A site that mixes greasy and charged groups poses a double problem: a binder must cover the nonpolar surface while finding partners for the polar atoms it shields from water. The target here, an ABM domain-containing protein from Actinomycetes, presented such a site, with alanine-rich helical surface beside charged loops.

Target sequence: MRYLAQAIHYPKPEHRDDLIAAMGRMRAASAAVDGLEEIGGFEDADAGRLVAISVWSSLEAFQAGMAQLGAAIADVPFDEWERQKGSMQVFPQVA

Starting antibody Fv: VH: QVQLVQSGAEVKKPGASVKVSCKASGYDVSYYYLNWMRQAPGQGLEWMGWIDFDDGETTYADKFQGRVTFTLDTSISTAYMELSRLRSDDTAVYYCARSLNWFLPGIFAYWGQGTLVTVSS VL: DVVMTQSPLSLPVTLGQPASISCRSSQSFGPSSGGSYVHWYLQKPGQSPQLLIYLTSNRASGVPDRFSGSGSGTDFTLKISRVEAEDVGVYYCMQGYTKLHTFGQGTKLEIK

This is the structural model for those sequences.
Amino acid sequence: MRYLAQAIHYPKPEHRDDLIAAMGRMRAASAAVDGLEEIGGFEDADAGRLVAISVWSSLEAFQAGMAQLGAAIADVPFDEWERQKGSMQVFPQVA
Amino acid sequence: QVQLVQSGAEVKKPGASVKVSCKASGYDVSYYYLNWMRQAPGQGLEWMGWIDFDDGETTYADKFQGRVTFTLDTSISTAYMELSRLRSDDTAVYYCARSLNWFLPGIFAYWGQGTLVTVSS
Amino acid sequence: DVVMTQSPLSLPVTLGQPASISCRSSQSFGPSSGGSYVHWYLQKPGQSPQLLIYLTSNRASGVPDRFSGSGSGTDFTLKISRVEAEDVGVYYCMQGYTKLHTFGQGTKLEIK
Repeated sequence: MRYLAQAIHYPKPEHRDDLIAAMGRMRAASAAVDGLEEIGGFEDADAGRLVAISVWSSLEAFQAGMAQLGAAIADVPFDEWERQKGSMQVFPQVA
Repeated sequence: QVQLVQSGAEVKKPGASVKVSCKASGYDVSYYYLNWMRQAPGQGLEWMGWIDFDDGETTYADKFQGRVTFTLDTSISTAYMELSRLRSDDTAVYYCARSLNWFLPGIFAYWGQGTLVTVSS
Repeated sequence: DVVMTQSPLSLPVTLGQPASISCRSSQSFGPSSGGSYVHWYLQKPGQSPQLLIYLTSNRASGVPDRFSGSGSGTDFTLKISRVEAEDVGVYYCMQGYTKLHTFGQGTKLEIK
């Protein structure tokens, strides 16, 4: 069963490009991750937020793969760069 | 500066409970898990579990399930570990530790100074 | 039930010489990939533990490059290319996957 992971980030204006660069590092690291089928970073400019999407072959693949991707951004101080804490949600595919 | 400051040493009798505090400062606590470990005298480290500071969700190691409770007072950025029905082999230094980031809760990047709990009959 | 077995348990080393510590897990980590979830901590005398290496080979912030980690499957190694006096203490490997977090017994490194 495939799973969609969605992460939402609310960057401070002065740190928007820093977070986009961190998303780029995660995408670069994703080539080595088993069970990762899609990954992309998107912007909702009107709301001043960034949206990261990934699609995984299983929940187990998501859990293992996020540990690997998390290493690429282990140094990112999200609490310093964001104006509010974001979210991460994981949804099973139904269609 | 990330800091984790724990409560002072405690002496308890078998059958009692102990509550150790861990006050966090220098970062937004809602982004990180807080882990609890212990170390008996002359022994290695043992993981007891973690709590998500954002929503209070807990995970306990099987060995401690039913005897340990993690709680939060978010108004003062403080976590608590309570261990009940103490035995002499619960004598240890207890540590809190902050996770590396919100994606990697099981990697212990910053540690408190430790709290000696002595259980003596 | 994961058991992490370190060797040696006691490691006397001459200053400036290399050191190597082995850690073996009783089972592979992860659903399909095997282990990368081994981390290393140093507890210096009288101090709290500190993170050295995470996810097998990544150095934590401020850790000198004379420390390196490697491994795969069930076998993991911490290496110190040239031991310094400040490296004295007990080294712990740890496996952390999902809700299972298990430390090895520790390796006491001493200067002889």

All structures and effects on binding were computed, not measured. Numbering is sequential along each chain. Antibody residues carry VH or VL, and unprefixed residues are the target's. Each step was compared with the incumbent, the best design up to that point.

## Step 1: VH Y31A

With VH Y31A, predicted binding came out about equal to that of the starting design, which stayed the incumbent. The tyrosine had lain against F78, D79, E82 and K85, hydrogen-bonding to E82 and the backbone of Q84 and K85. Alanine only grazed D79 and K85. The pose shifted, losing neighbouring backbone bonds, but new contacts, including a salt bridge from VH D52 to K85, may have compensated.

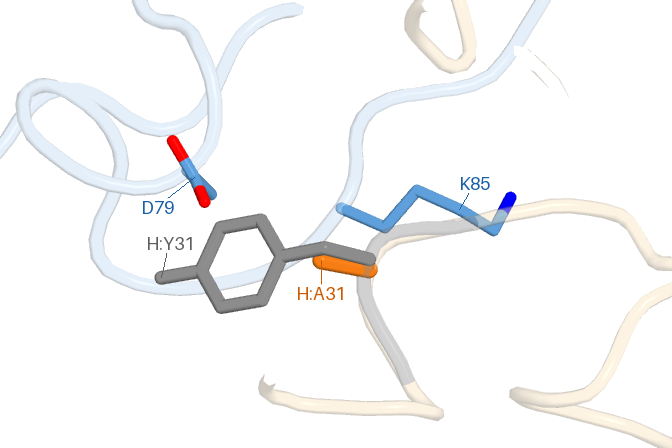
VH Y31A near D79 and K85, with the old binder overlaid on the new pose, the old side chain gray, the new orange and target residues blue. In every panel, a dashed line is a polar contact in that particular model; the text goes by what most predictions agree on, which may be fewer bonds.

## Step 2: VL Y37M

The VL Y37M variant tied on predicted affinity and was not kept. Methionine still rested against A67 but gave up the tyrosine's packing and backbone hydrogen bond at A64, suggesting that these were dispensable in this design.

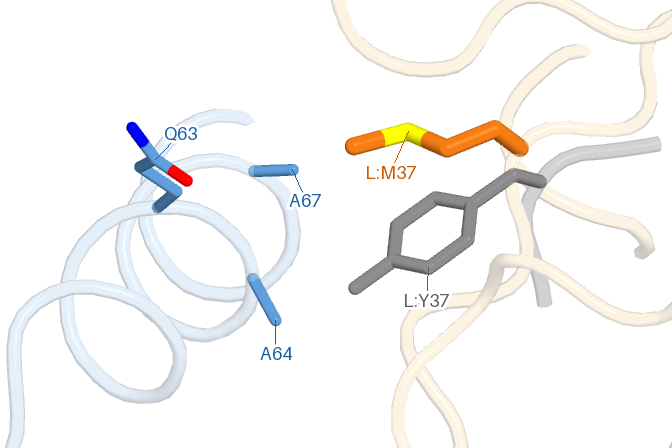
VL Y37M beside Q63, A64 and A67.

## Step 3: VH S30D, Y31V and W102L

The variant carrying VH S30D, Y31V and W102L was predicted to associate far less readily and was discarded. The original residues had gripped the stretch from F78 to S87, with the tryptophan also reaching H9. The variant could not be placed reliably. Shrinking two aromatic side chains together was a plausible cause, but no substitution could be singled out.

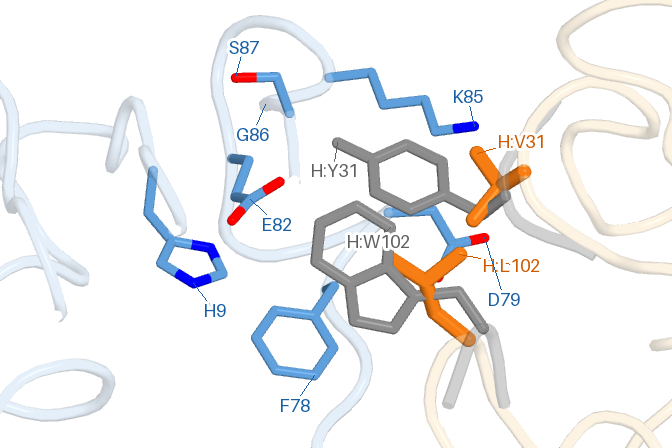
VH Y31V and W102L overlaid on the earlier pose, near H9, F78, E82 and K85.

## Step 4: VL S32Y

The VL S32Y variant was expected to bind better and became the incumbent. Serine had scarcely reached D34, whereas tyrosine packed against D34, E60 and A61 and hydrogen-bonded to S58. The ring probably spanned a gap, bringing its hydroxyl to a polar patch.

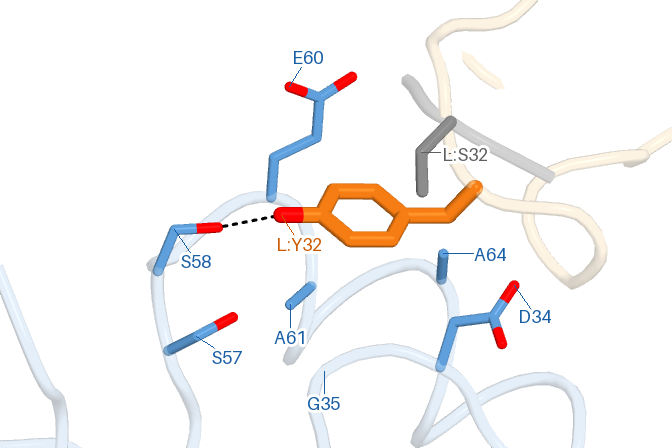
VL S32Y among D34, S58, E60 and A61.

## Step 5: VH W102M

When VH W102M was applied, modelled binding stayed about the same, and the incumbent stood. Tryptophan had covered H9, K85, G86 and S87. Methionine settled against F78 instead, and this nonpolar pairing may have offset the loss.

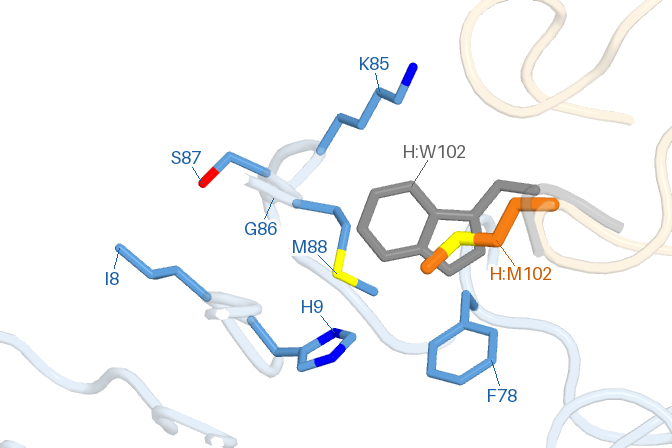
VH W102M near H9, F78, K85 and S87.

## Step 6: VH D28R

With VH D28R, computed binding came out roughly level, so aspartate stayed. Arginine preserved the packing and backbone hydrogen bond at D79 and added bonds to the backbone of D79 and E82. Neither these nor the reversed charge brought a clear gain, perhaps because water competes well for such interactions.

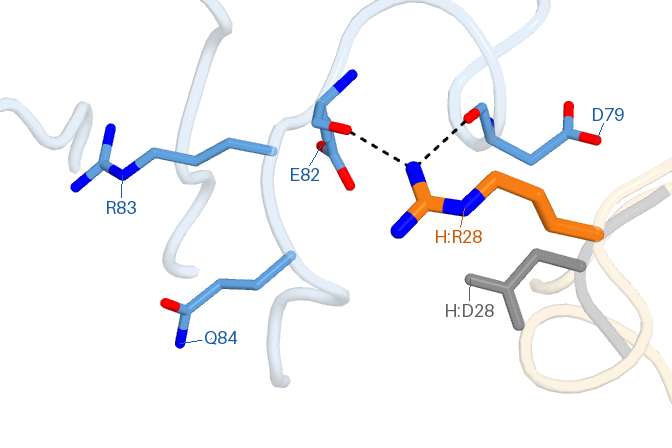
VH D28R alongside D79, E82, R83 and Q84.

## Step 7: VL Y37L

Against the incumbent, VL Y37L lost on predicted affinity and was dropped. Tyrosine had hydrogen-bonded to the backbone of Q63 and A64, while leucine merely brushed A67. VL P31 also lost touch with E60, and VL Y32 its bond to S58. Since methionine had been tolerated earlier, the missing hydroxyl seemed an incomplete explanation. Leucine's branched shape may have fitted poorly, or the position may have mattered more once VL Y32 was present.

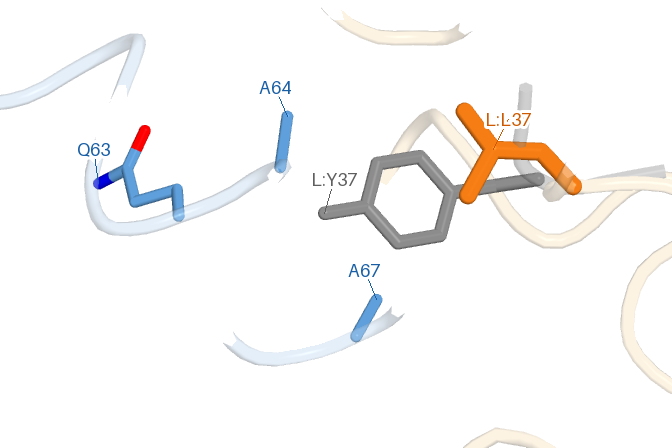
VL Y37L beside Q63, A64 and A67.

## Step 8: VH Y31F and D54S, VL Y37L

Combining VH Y31F and D54S with VL Y37L gave a variant predicted to associate less readily, and it was set aside. Phenylalanine retained the ring's packing without its hydrogen bonds. Serine replaced the salt bridge to K85 with a hydrogen bond, although VH D52 formed a bridge instead. Leucine touched A67 but could not bond to the Q63 and A64 backbone. Because it had been unfavorable alone, the VH substitutions were not necessarily at fault.

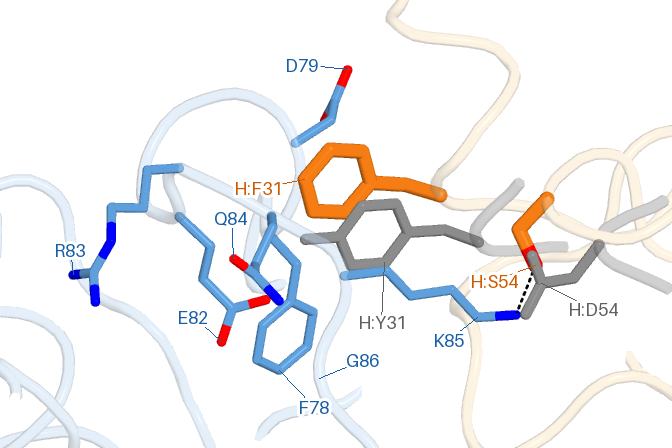
VH Y31F and D54S near F78, D79, E82 and K85.

## Step 9: VH F103I

The VH F103I variant was expected to bind about equally and was not adopted. Isoleucine kept I73 and F78 but no longer reached H9, M66 or M88. A smaller hydrophobe apparently sufficed, perhaps helped by VH W102 taking up contact with M88.

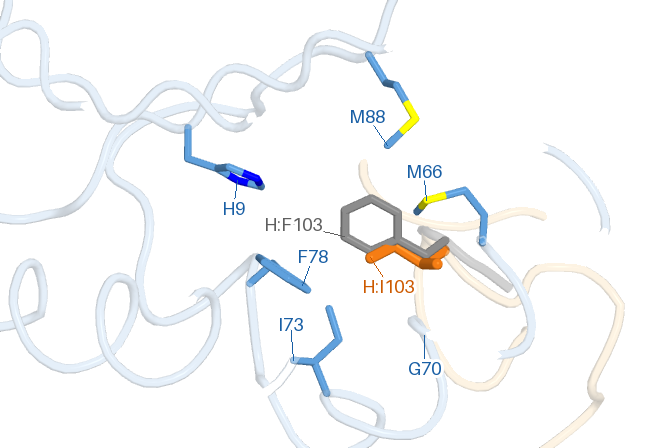
VH F103I among H9, M66, I73, F78 and M88.

## Step 10: VH F103Y, VL S33G and G35S

When VH F103Y was applied with VL S33G and G35S, predicted binding strengthened, and all three were carried forward. Tyrosine preserved the phenylalanine's packing, reached M26 and hydrogen-bonded to H9, chemistry well suited to a greasy pocket containing a histidine. VL S33G removed a hydrogen bond to D34, and neither new VL residue held a steady contact. The tyrosine offered the most visible explanation, but it was not tested alone, and the VL changes could have affected loop shape.

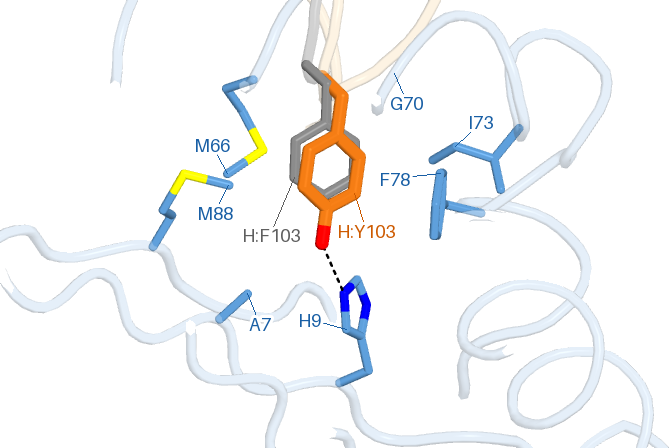
VH F103Y among H9, M66, I73, F78 and M88.

## Step 11: VL Y54W

With the framework substitution VL Y54W, modelled binding came out weaker, so tyrosine remained. Both rings lay against A71 and A74. Elsewhere, VH Y32 lost its packing on D79, but the contacts did not clearly explain the decline.

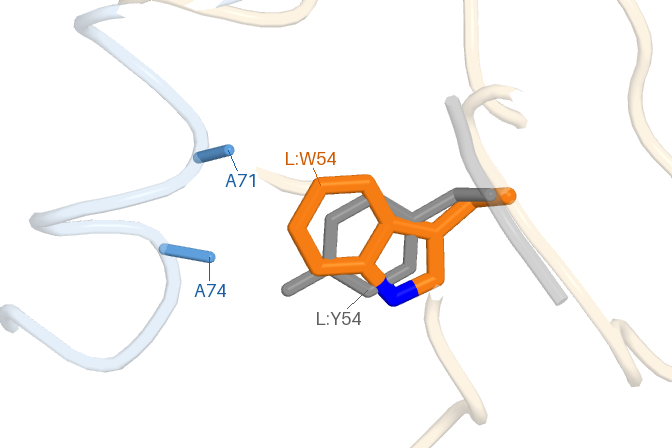
VL Y54W next to A71 and A74.

## Step 12: VL S36A

The VL S36A variant tied on computed affinity, leaving the incumbent in place. Serine had hydrogen-bonded to Q68, and alanine made no lasting contact, so that bond appeared to contribute little.

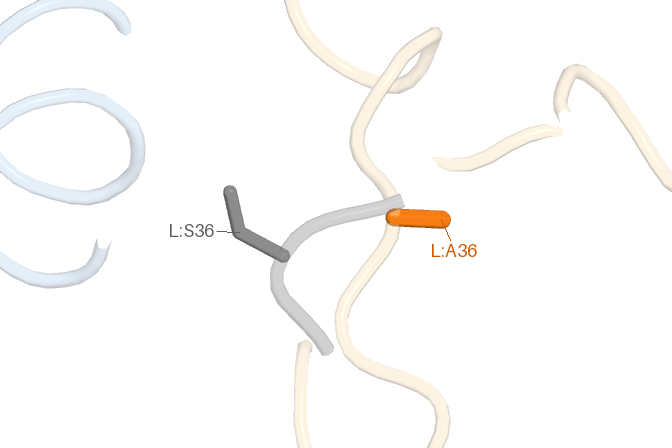
VL S36A with the old binder overlaid on the new pose and no target residue near enough to draw.

## Step 13: VH S30W, W102T and Y103V

The variant bearing VH S30W, W102T and Y103V was predicted to associate far less readily and was rejected. It put bulk where serine's backbone had bonded to K85 and removed the adjacent rings that had covered H9, F78 and M88. No dependable pose emerged. Stripping the pocket of both rings may have been responsible, though the added tryptophan could also have interfered.

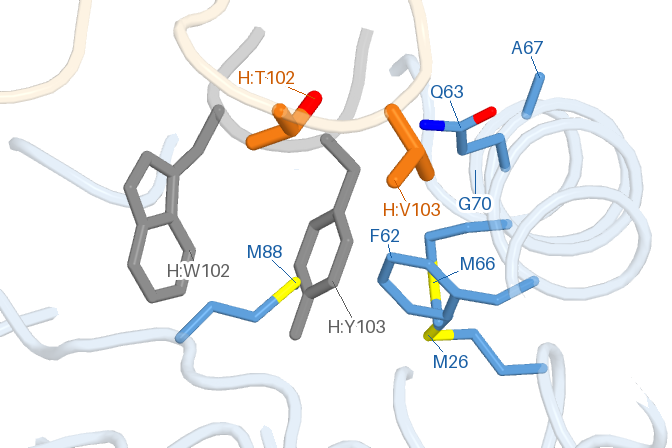
VH Y103V and W102T overlaid on the earlier pose, near M26, M66, A67 and M88.

## Step 14: VH D54Q and Y103K, VL L55Y

The variant with VH D54Q, VH Y103K and VL L55Y was expected to bind worse and was not retained. Glutamine reduced the K85 salt bridge to a hydrogen bond. Lysine still bonded to H9 but lost M26, M66 and M88, while the new VL tyrosine kept A67 and traded A71 for G70. Placing a charge among hydrophobes and giving up an ion pair were plausible costs that this step could not separate.

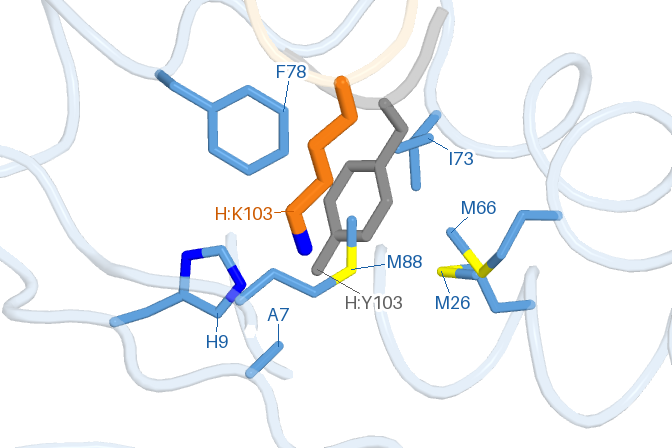
VH Y103K among H9, M26, M66, I73 and F78.

## Step 15: VH L100Q

When VH L100Q was applied, predicted binding strengthened, and the variant became the incumbent. Leucine had hardly touched A74. Glutamine hydrogen-bonded to its backbone, and neighbouring VH N101 gained packing against F78. The amide probably satisfied a polar main-chain group that leucine could not.

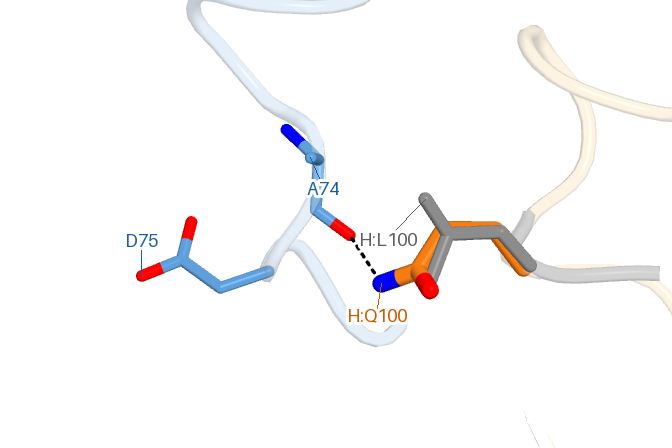
VH L100Q beside A74 and D75.

## The resulting design

The best design combined VH L100Q and F103Y with VL S32Y, S33G and G35S. It was predicted to bind far better than the start, through a confidently modelled interface.

Final sequence: VH: QVQLVQSGAEVKKPGASVKVSCKASGYDVSYYYLNWMRQAPGQGLEWMGWIDFDDGETTYADKFQGRVTFTLDTSISTAYMELSRLRSDDTAVYYCARSQNWYLPGIFAYWGQGTLVTVSS VL: DVVMTQSPLSLPVTLGQPASISCRSSQSFGPYGGSSYVHWYLQKPGQSPQLLIYLTSNRASGVPDRFSGSGSGTDFTLKISRVEAEDVGVYYCMQGYTKLHTFGQGTKLEIK

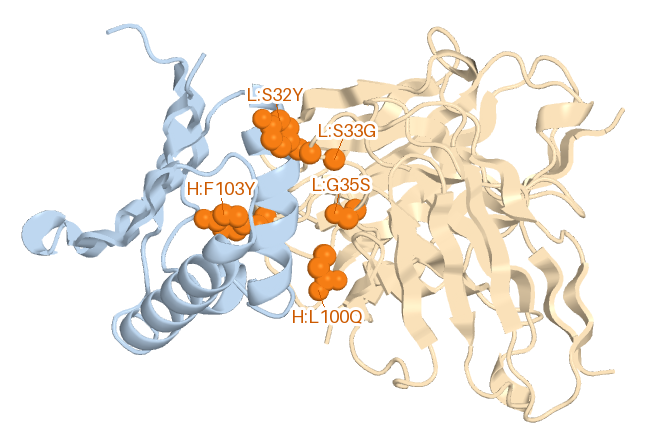
The final complex, with the target pale blue, the binder pale orange and side chains differing from the start as orange spheres.

The predictions favored an interface centred on VH CDR3, with sizeable hydrophobic side chains at VH 102 and 103 against the surface around H9, I73, F78 and M88. Tryptophan and tyrosine filled these roles in the best design, the tyrosine also bonding to H9. Around them, the predictions favored glutamine at VH 100 for the A74 backbone and tyrosine at VL 32 to reach D34, E60 and A61. They supported keeping tyrosine at VL 37 and VL 54, while VH Y31 and VH D54 engaged the K85 loop without being shown essential.

The predictions argued against leucine at VL 37, tryptophan at VL 54 and, less certainly, a charge at VH 103. They also cautioned against stacking losses: the rings at VH 31, 102 and 103 could each be replaced singly, yet both variants that removed two of them, alongside a change at VH 30, were predicted to bind far worse.